Designing a minibinder against a Bacteroidia thioredoxin domain

A tryptophan, just ahead of a pair of closely spaced cysteines, is the most distinctive residue of this binding site. It belongs to the target, a thioredoxin domain-containing protein from Bacteroidia, which here faces a helical minibinder of 80 residues. All structures and binding outcomes below are computed predictions, not measurements.

Target sequence: MKIRLQLLLFLALLLSIKLAEAQEIKTYNFNELEPIFHHQNDTTYVINFWAMWCKPCVEELPEFEDIRKDYSNQKVKVILISLDFGKNVTDRLTKFLERKDIHARVILLDDPDADSWIGKVDKNWDGALPATVIYKKDIREVFTRQISYDELAKSIDNLNKKMN

Starting binder: MTKEEFLRLYRFAKKVAEKEGKSAEVDKVYEEAIKNPDYTANDLQRGLSRLLINARRLSDEEKEAFLDEFQRLIEEFEGR

Computed backbone of the complex, before any changes:
């Protein structure tokens, strides 16, 4: 009886691990998404715009995943905003992220009226990918190009020093 | 990025640009790229991303065909 219970608990743990590995990708329009750019808490937000069809975006995804892992004990959140579209896009994103071993939070932005929201992200951004916003409260840096781990870490560390 | 990858991306961007009435923008990026020895694929990729984000004239079926073709390109670039 004790061995059977231990086996059942082990199998439940394995199932729980498998379920916890699955990320549900939520789809937002920009009005629903916009609050993530304006948090007034002590967290530094690293927000990256990307798509599966954007080669330089895909090349830099490991840098954001490494930041997420390395800053896991600090108030740093990495959010990857996908601009992918089309049939079964969330399923395709889920499989892509699994294949790439990316565990950072992914949100799908589905808002075809790009003229109305691109400038709200940054007045100097024209919508070209990749783009990264790093901010804490009212202090922000925007990169409309590929960005390295070292550049990410420097921006995060500077923001943490200024506000702590 | 190789020249072959760049040319495939340019041809693909042209298909989108023609449907969106923006073929001249893609041609300008291409002409600048072939004259600039420091050119990277990033300028063409940025122009393509702007076209796709603003793609209002593509039907859902065209978007699906576009995504299928792009998924193949992405996988090929990653495998090379």
């Amino acid at each position: 009886m004790k061995i059977r219970l231990q086996l059942l608990l082990f199998l439940a743990l394995l199932l729980s691990i498998k379920l916890a590995e699955a990320q549900e990708i939520k789809t937002y329009n920009f009005n629903e998404l916009e609050p993530i750019f304006h948090h007034q808490n002590d967290t530094t937000y690293v927000i990256n715009f990307w798509a599966m069809w954007c080669k330089p975006c895909v090349e830099e995804l490991p840098e954001f995943e490494d930041i997420r892992k390395d800053y896991s004990n600090q108030k740093v959140k990495v959010i990857l905003i996908s601009l992918d579209f089309g049939k079964n896009v969330t399923d395709r994103l889920t499989k892509f992220l699994e294949r790439k071993d990316i565990h950072a939070r992914v949100i799908l932005l589905d808002d075809p009226d790009a003229d109305s929201w691109i400038g709200k992200v940054d007045k100097n951004w024209d919508g070209a990918l990749p783009a990264t916003v790093i901010y804490k409260k009212d202090i922000r840096e925007v990169f409309t190009r590929q960005i390295s781990y070292d550049e990410l870490a420097k921006s995060i560390d500077n923001l943490n020093k200024k506000m702590n | 990025m190789t020249k072959e990858e760049f040319l495939r991306l340019y041809r693909f961007a042209k298909k989108v640009a023609e449907k969106e009435g923006k073929s001249a923008e893609v041609d300008k990026v291409y002409e600048e790229a072939i004259k600039n020895p420091d050119y990277t694929a990033n300028d063409l990729q940025r122009g393509l991303s702007r076209l796709l984000i603003n793609a209002r004239r593509l039907s859902d079926e065209e978007k699906e065909a576009f995504l299928d073709e792009f998924q193949r390109l992405i996988e090929e670039f990653e495998g090379r």

Each round makes replacements in the baseline, the best binder so far.

What happens when round 1 combines N42F, R46Y and E75R? On binder helix 3, N42 hydrogen-bonds to target Q146 and R46 rests against target A128; E75, on helix 4, has no lasting target contact.

The variant scores far below the baseline and is dropped. It has no reliable modelled placement. Aromatic rings may suit these polar positions poorly, but no single replacement can be blamed.

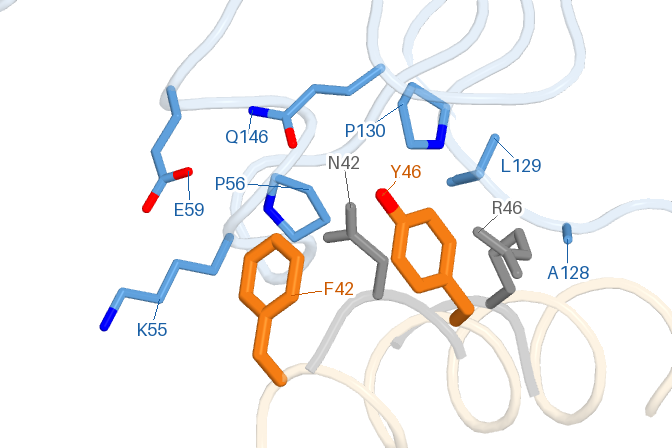
R46Y and N42F near target P56, E59, A128 and Q146, with old side chains gray, new ones orange and target residues blue. In every panel, a dashed line is a polar contact in that particular model; the text goes by what most predictions agree on, which may be fewer bonds.

How does S49A fare in round 2? Binder S49, on helix 3, sits against target W53 and L129 and hydrogen-bonds to the L129 backbone.

The design is predicted to bind more weakly, so serine stays. The variant's binding geometry is uncertain, but alanine differs only in lacking the hydroxyl, which suggests that the hydrogen bond matters.

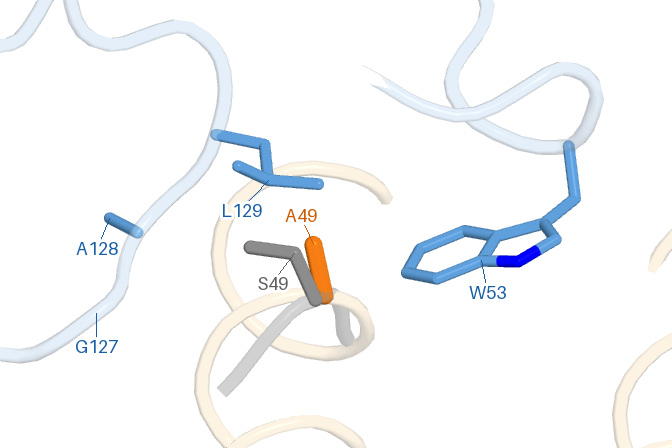
S49A beside target W53, A128 and L129.

Round 3 tries R56K in a binder loop, where arginine forms salt bridges with target D113 and D115. What comes of exchanging one positive side chain for another?

Lysine outperforms arginine in silico and joins the baseline. It keeps the bridge to D115, while binder R46 gains a hydrogen bond to the target's L129 backbone and binder D60 and E64 meet target F85. The smaller side chain may let the binder settle more snugly.

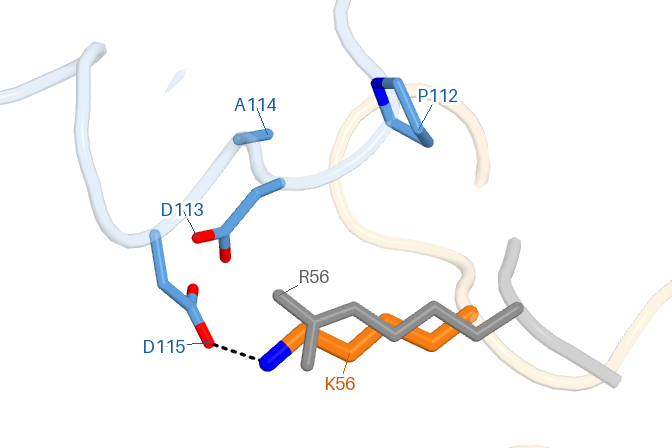
R56K beside target D113 and D115.

What does R46Q do in round 4? Binder R46 lies against target A128 and L129 and hydrogen-bonds to the target backbone at L129, P130 and T144.

The variant scores below the baseline and is set aside. Glutamine only grazes this region, although binder K56 gains packing with target D115 and binder E64 bonds to the backbone of target K87. Arginine's reach and hydrogen-bond donors probably suit the backbone carbonyls better.

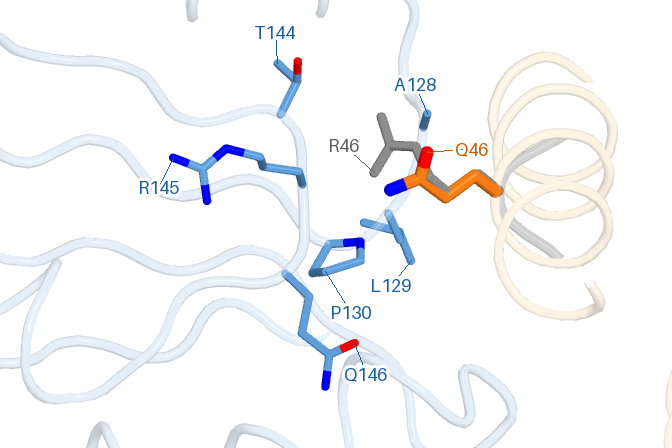
R46Q with target A128, L129, P130 and T144.

Round 5 brings together F6Y, S49V and N54D. Binder F6, on helix 1, has no regular target partner; S49 bonds to the target's L129 backbone; and N54, on helix 3, skims target A114, D115, I118 and D126. How does the trio do?

It is predicted to bind far more weakly and is discarded. No dependable complex emerges. Plausibly, valine forfeits the serine's hydrogen bond and aspartate is repelled by the target's aspartates, though their effects cannot be separated.

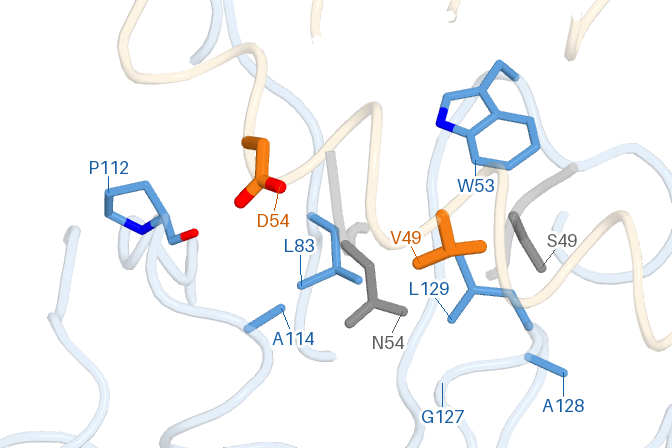
S49V and N54D with target W53, L83, A114 and L129.

What follows from S23E, Q45S and L67I in round 6? Binder S23, on helix 2, makes no stable target contact; Q45, on helix 3, touches target P56; and L67, on helix 4, meets target W53 and F85.

The design scores about level with the baseline, which stays. I67 keeps both aromatic partners, while S45 lets go of P56 and binder I53 loses touch with target W117. These changes may be minor or may offset one another.

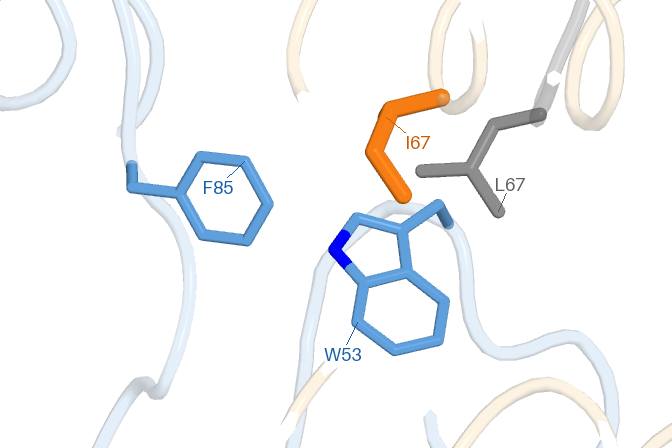
L67I with target W53 and F85.

Round 7 pairs Q45S with N54L, altering the glutamine against target P56 and the asparagine that skims target A114, D115, I118 and D126. Where does this pair land?

It lands far below the baseline in silico, and neither replacement is kept. Without a trustworthy model of the complex, contacts cannot explain the drop.

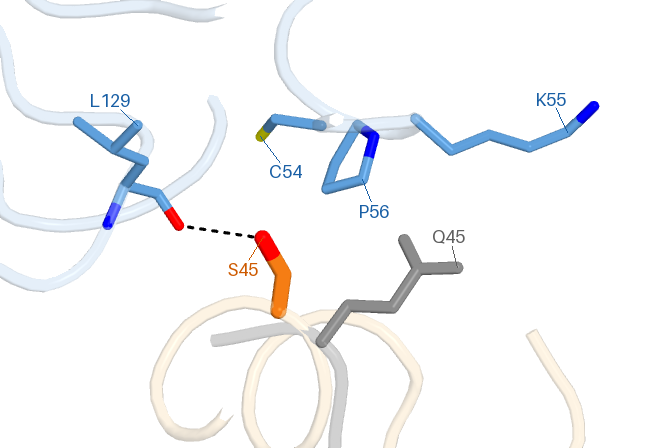
Q45S near target K55, P56 and L129.

How do L67I and I74V perform in round 8? Both lie on binder helix 4, where L67 contacts target W53 and F85 and I74 has no consistent partner.

The pair is predicted to bind more tightly and is carried forward. I67 holds the same rings, and binder Q71 gains a hydrogen bond to the target's W53 backbone. The helix may sit better against the tryptophan, but neither replacement earns the credit alone.

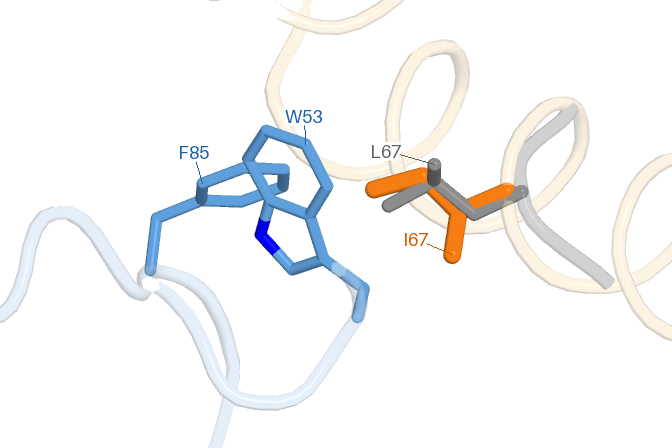
L67I beside target W53 and F85.

Round 9 makes I53R and N54S on helix 3. Binder I53 nestles against target L83 and L129, and N54 now hydrogen-bonds to the backbone of target D126. What is the effect?

The variant underperforms heavily in silico, leaving the baseline in place. R53 reaches target L83, A114, W117 and G127, bonding to the G127 backbone, but leaves L129. S54 only brushes target D115. Binder Q45 gains target W53, yet binder R46 loses interactions with target L129 and P130, and binder E64 with target F85. A charge in a hydrophobic patch is a likely cost, as is the lost bond to D126.

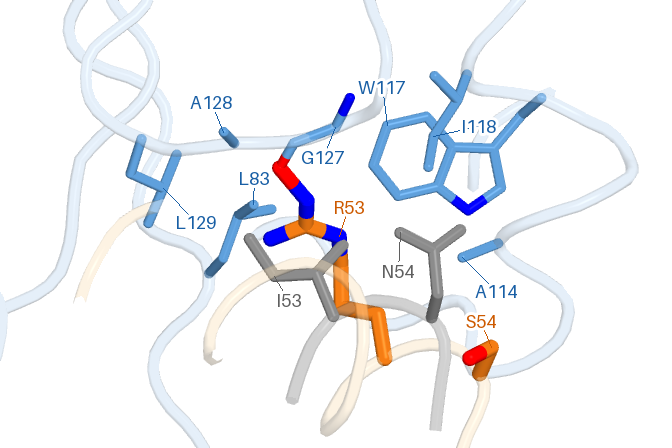
I53R and N54S with target L83, A114, W117, G127 and L129.

What results from Q45F, S49V, I53V and I67Q in round 10? On the target, binder Q45 touches P56, S49 engages W53 and L129, I53 meets L83 and L129, and I67 meets W53 and F85.

Predicted binding is far weaker, and the set is rejected. The binder cannot be placed with confidence. Losing the serine hydroxyl and trimming hydrophobic contact could both contribute.

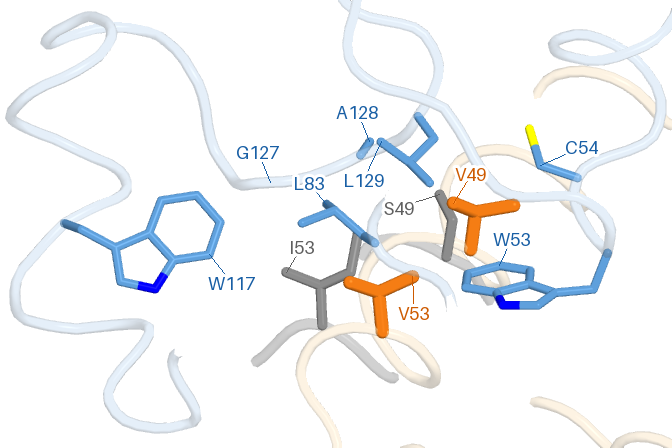
I53V and S49V, laid onto the earlier design's pose, near target W53, L83, W117 and L129.

Round 11 tests L48F and Q71N. Binder L48, on helix 3, has no persistent target contact, while Q71 leans on target W53 and bonds to its backbone. How does the design respond?

It scores above the baseline and takes its place. N71 keeps the hydrogen bond without the packing, F48 finds no target partner, and binder R46 loses its packing against target L129. A shorter amide may fit better, or phenylalanine may firm up the binder itself; the contacts do not decide between these.

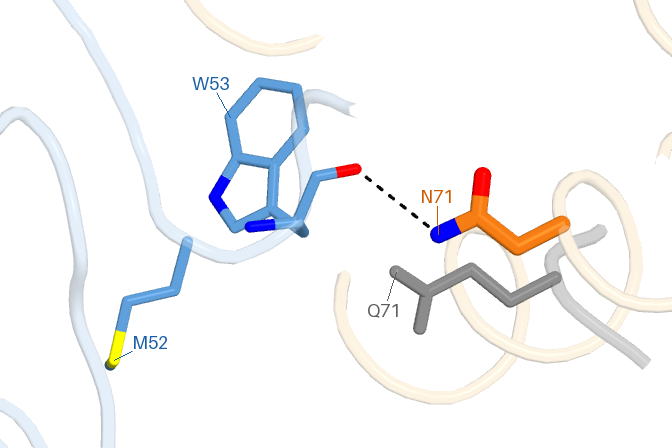
Q71N with target M52 and W53.

What do F12V, Q45S and N54L produce in round 12? Binder F12, on helix 1, does not engage the target, Q45 rests on target P56, and N54 bonds to the target's D126 backbone.

The design is predicted to bind more tightly and becomes the baseline. S45 still touches P56, and L54 lies against target A114, D115 and I118. Binder R50 gains target G127 and binder V74 gains target K55, while binder I53 loses target W53. Leucine plausibly suits this partly hydrophobic surface. Yet Q45S with N54L fares very poorly in round 7, so their value apparently depends on F12V, the replacements adopted since, or both.

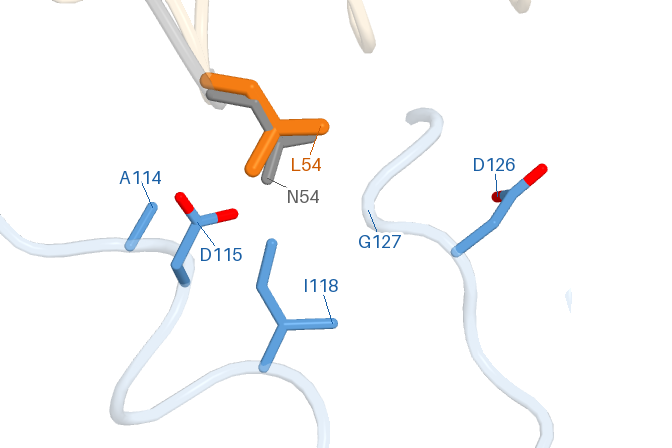
N54L with target A114, D115, I118 and D126.

Round 13 introduces F6K on helix 1, V29M on helix 2, and R57N and G79K in loops. None of the old binder residues keeps contact with the target. What happens to predicted binding?

It tightens, and all four replacements are retained. The new side chains also lack target partners, though binder N42 gains a hydrogen bond to target E59 and binder R50 loses target G127. The benefit seems indirect, and the contacts do not clearly explain it.

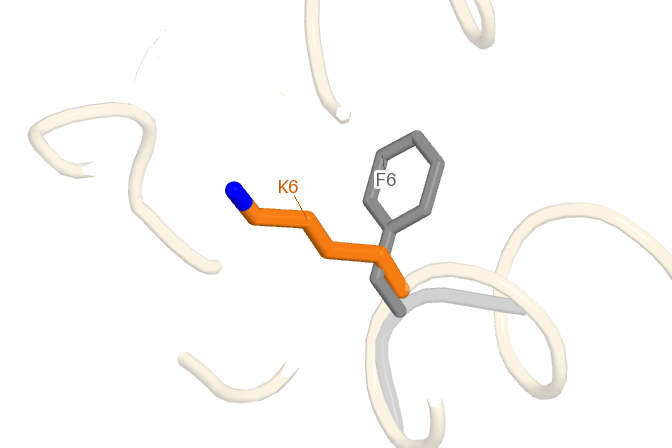
F6K, with no target residue close enough to be drawn.

How do R50M and I53R fare in round 14? Binder R50, on helix 3, lies along target D126 and A128 and bonds to the D126 backbone, while I53 contacts target L83 and L129.

The variant scores far below the baseline and is abandoned. M50 touches target D126, G127 and A128 without the hydrogen bond. R53 meets target L83, A114 and W117 but again leaves L129, and binder L54 loses target D115. Suspicion of arginine at position 53 grows, although neither this round nor round 9 isolates it.

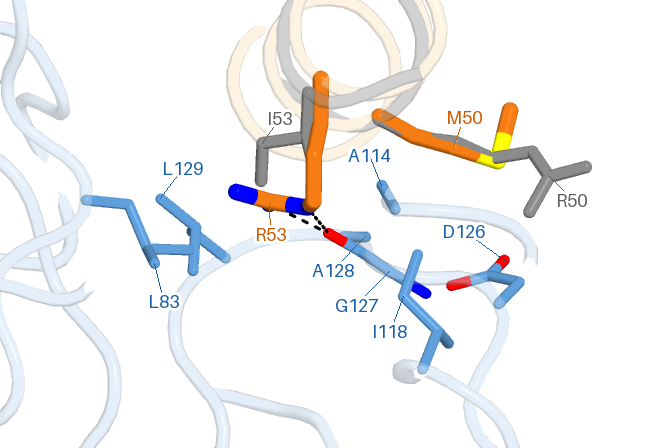
I53R and R50M with target L83, A114, D126 and L129.

Round 15 makes A13I and K14R on binder helix 1, where neither old residue has a steady hold on the target. What is the outcome?

Predicted binding is about the same, and the baseline stands. Neither new residue engages the target. Binder R50 gains a salt bridge with target D126 as binder N42 loses its bond to target E59, perhaps an even trade.

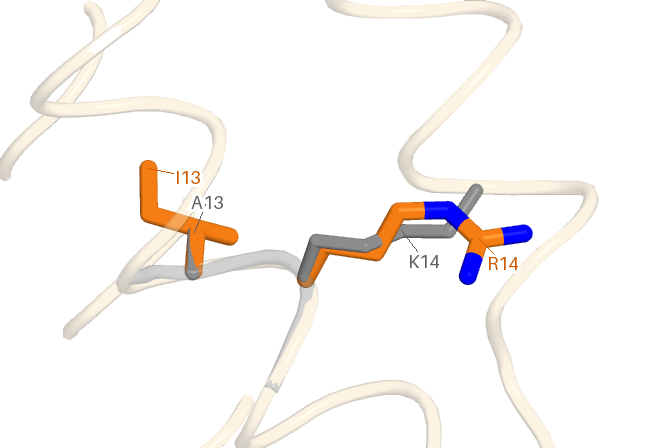
A13I and K14R, with no target residue near enough to show.

What about G47D on helix 3 and F77I on helix 4 in round 16? Neither original binder residue makes lasting target contact.

The variant roughly matches the baseline in silico and is not adopted. Both positions remain without partners. Binder R50 exchanges its backbone bond to target D126 for a salt bridge and touches target G127, apparently to little net effect.

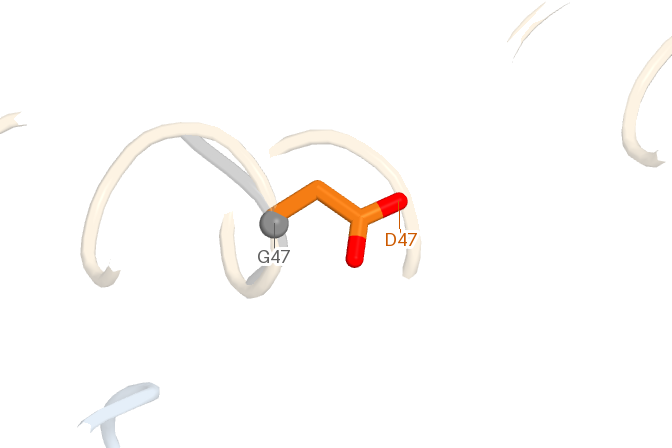
G47D, with no target residue within drawing range.

The best design overall comes from round 13 and scores far above the start, with a confidently predicted interface. It carries F6K, F12V, V29M, Q45S, L48F, N54L, R56K, R57N, L67I, Q71N, I74V and G79K.

Final binder: MTKEEKLRLYRVAKKVAEKEGKSAEVDKMYEEAIKNPDYTANDLSRGFSRLLILAKNLSDEEKEAFIDEFNRLVEEFEKR

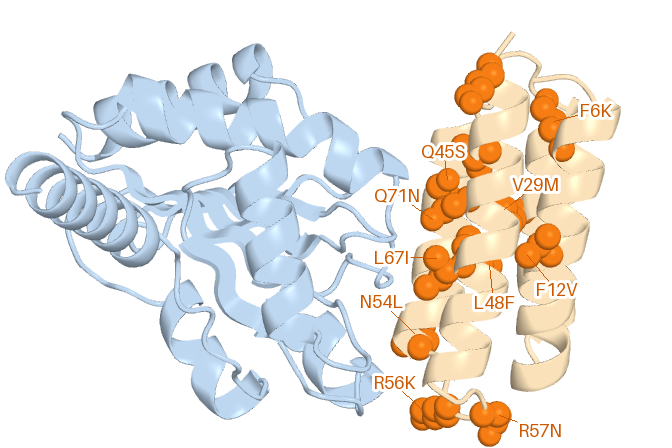
The whole final complex, with the target pale blue, the binder pale orange and side chains that differ from the start as orange spheres.

The predictions favor a binder whose helix 3 offers hydrogen bonds to the target's loop backbone. The clearest evidence supports serine at 49, bonding to target L129, and arginine at 46, reaching target L129, P130 and T144, along with lysine in the loop at 56, facing target D115. Binder R50 adds a bond to target D126, and binder N42 to target E59 and Q146.

They also favor aliphatic side chains: isoleucine at 53 against target L83 and L129, isoleucine at 67 against target W53 and F85, and, in a suitable background, leucine at 54 against target A114 and I118. On helix 4, asparagine at 71 bonds to the target's W53 backbone, binder D60, K63 and E64 line target F85, and binder E78 pairs with target K55.

The predictions argue against removing the hydroxyl at 49 or shortening the arginine at 46. Less certainly, because the evidence comes from combined replacements, they disfavor arginine at 53, aspartate at 54 and aromatic rings at 42 and 46.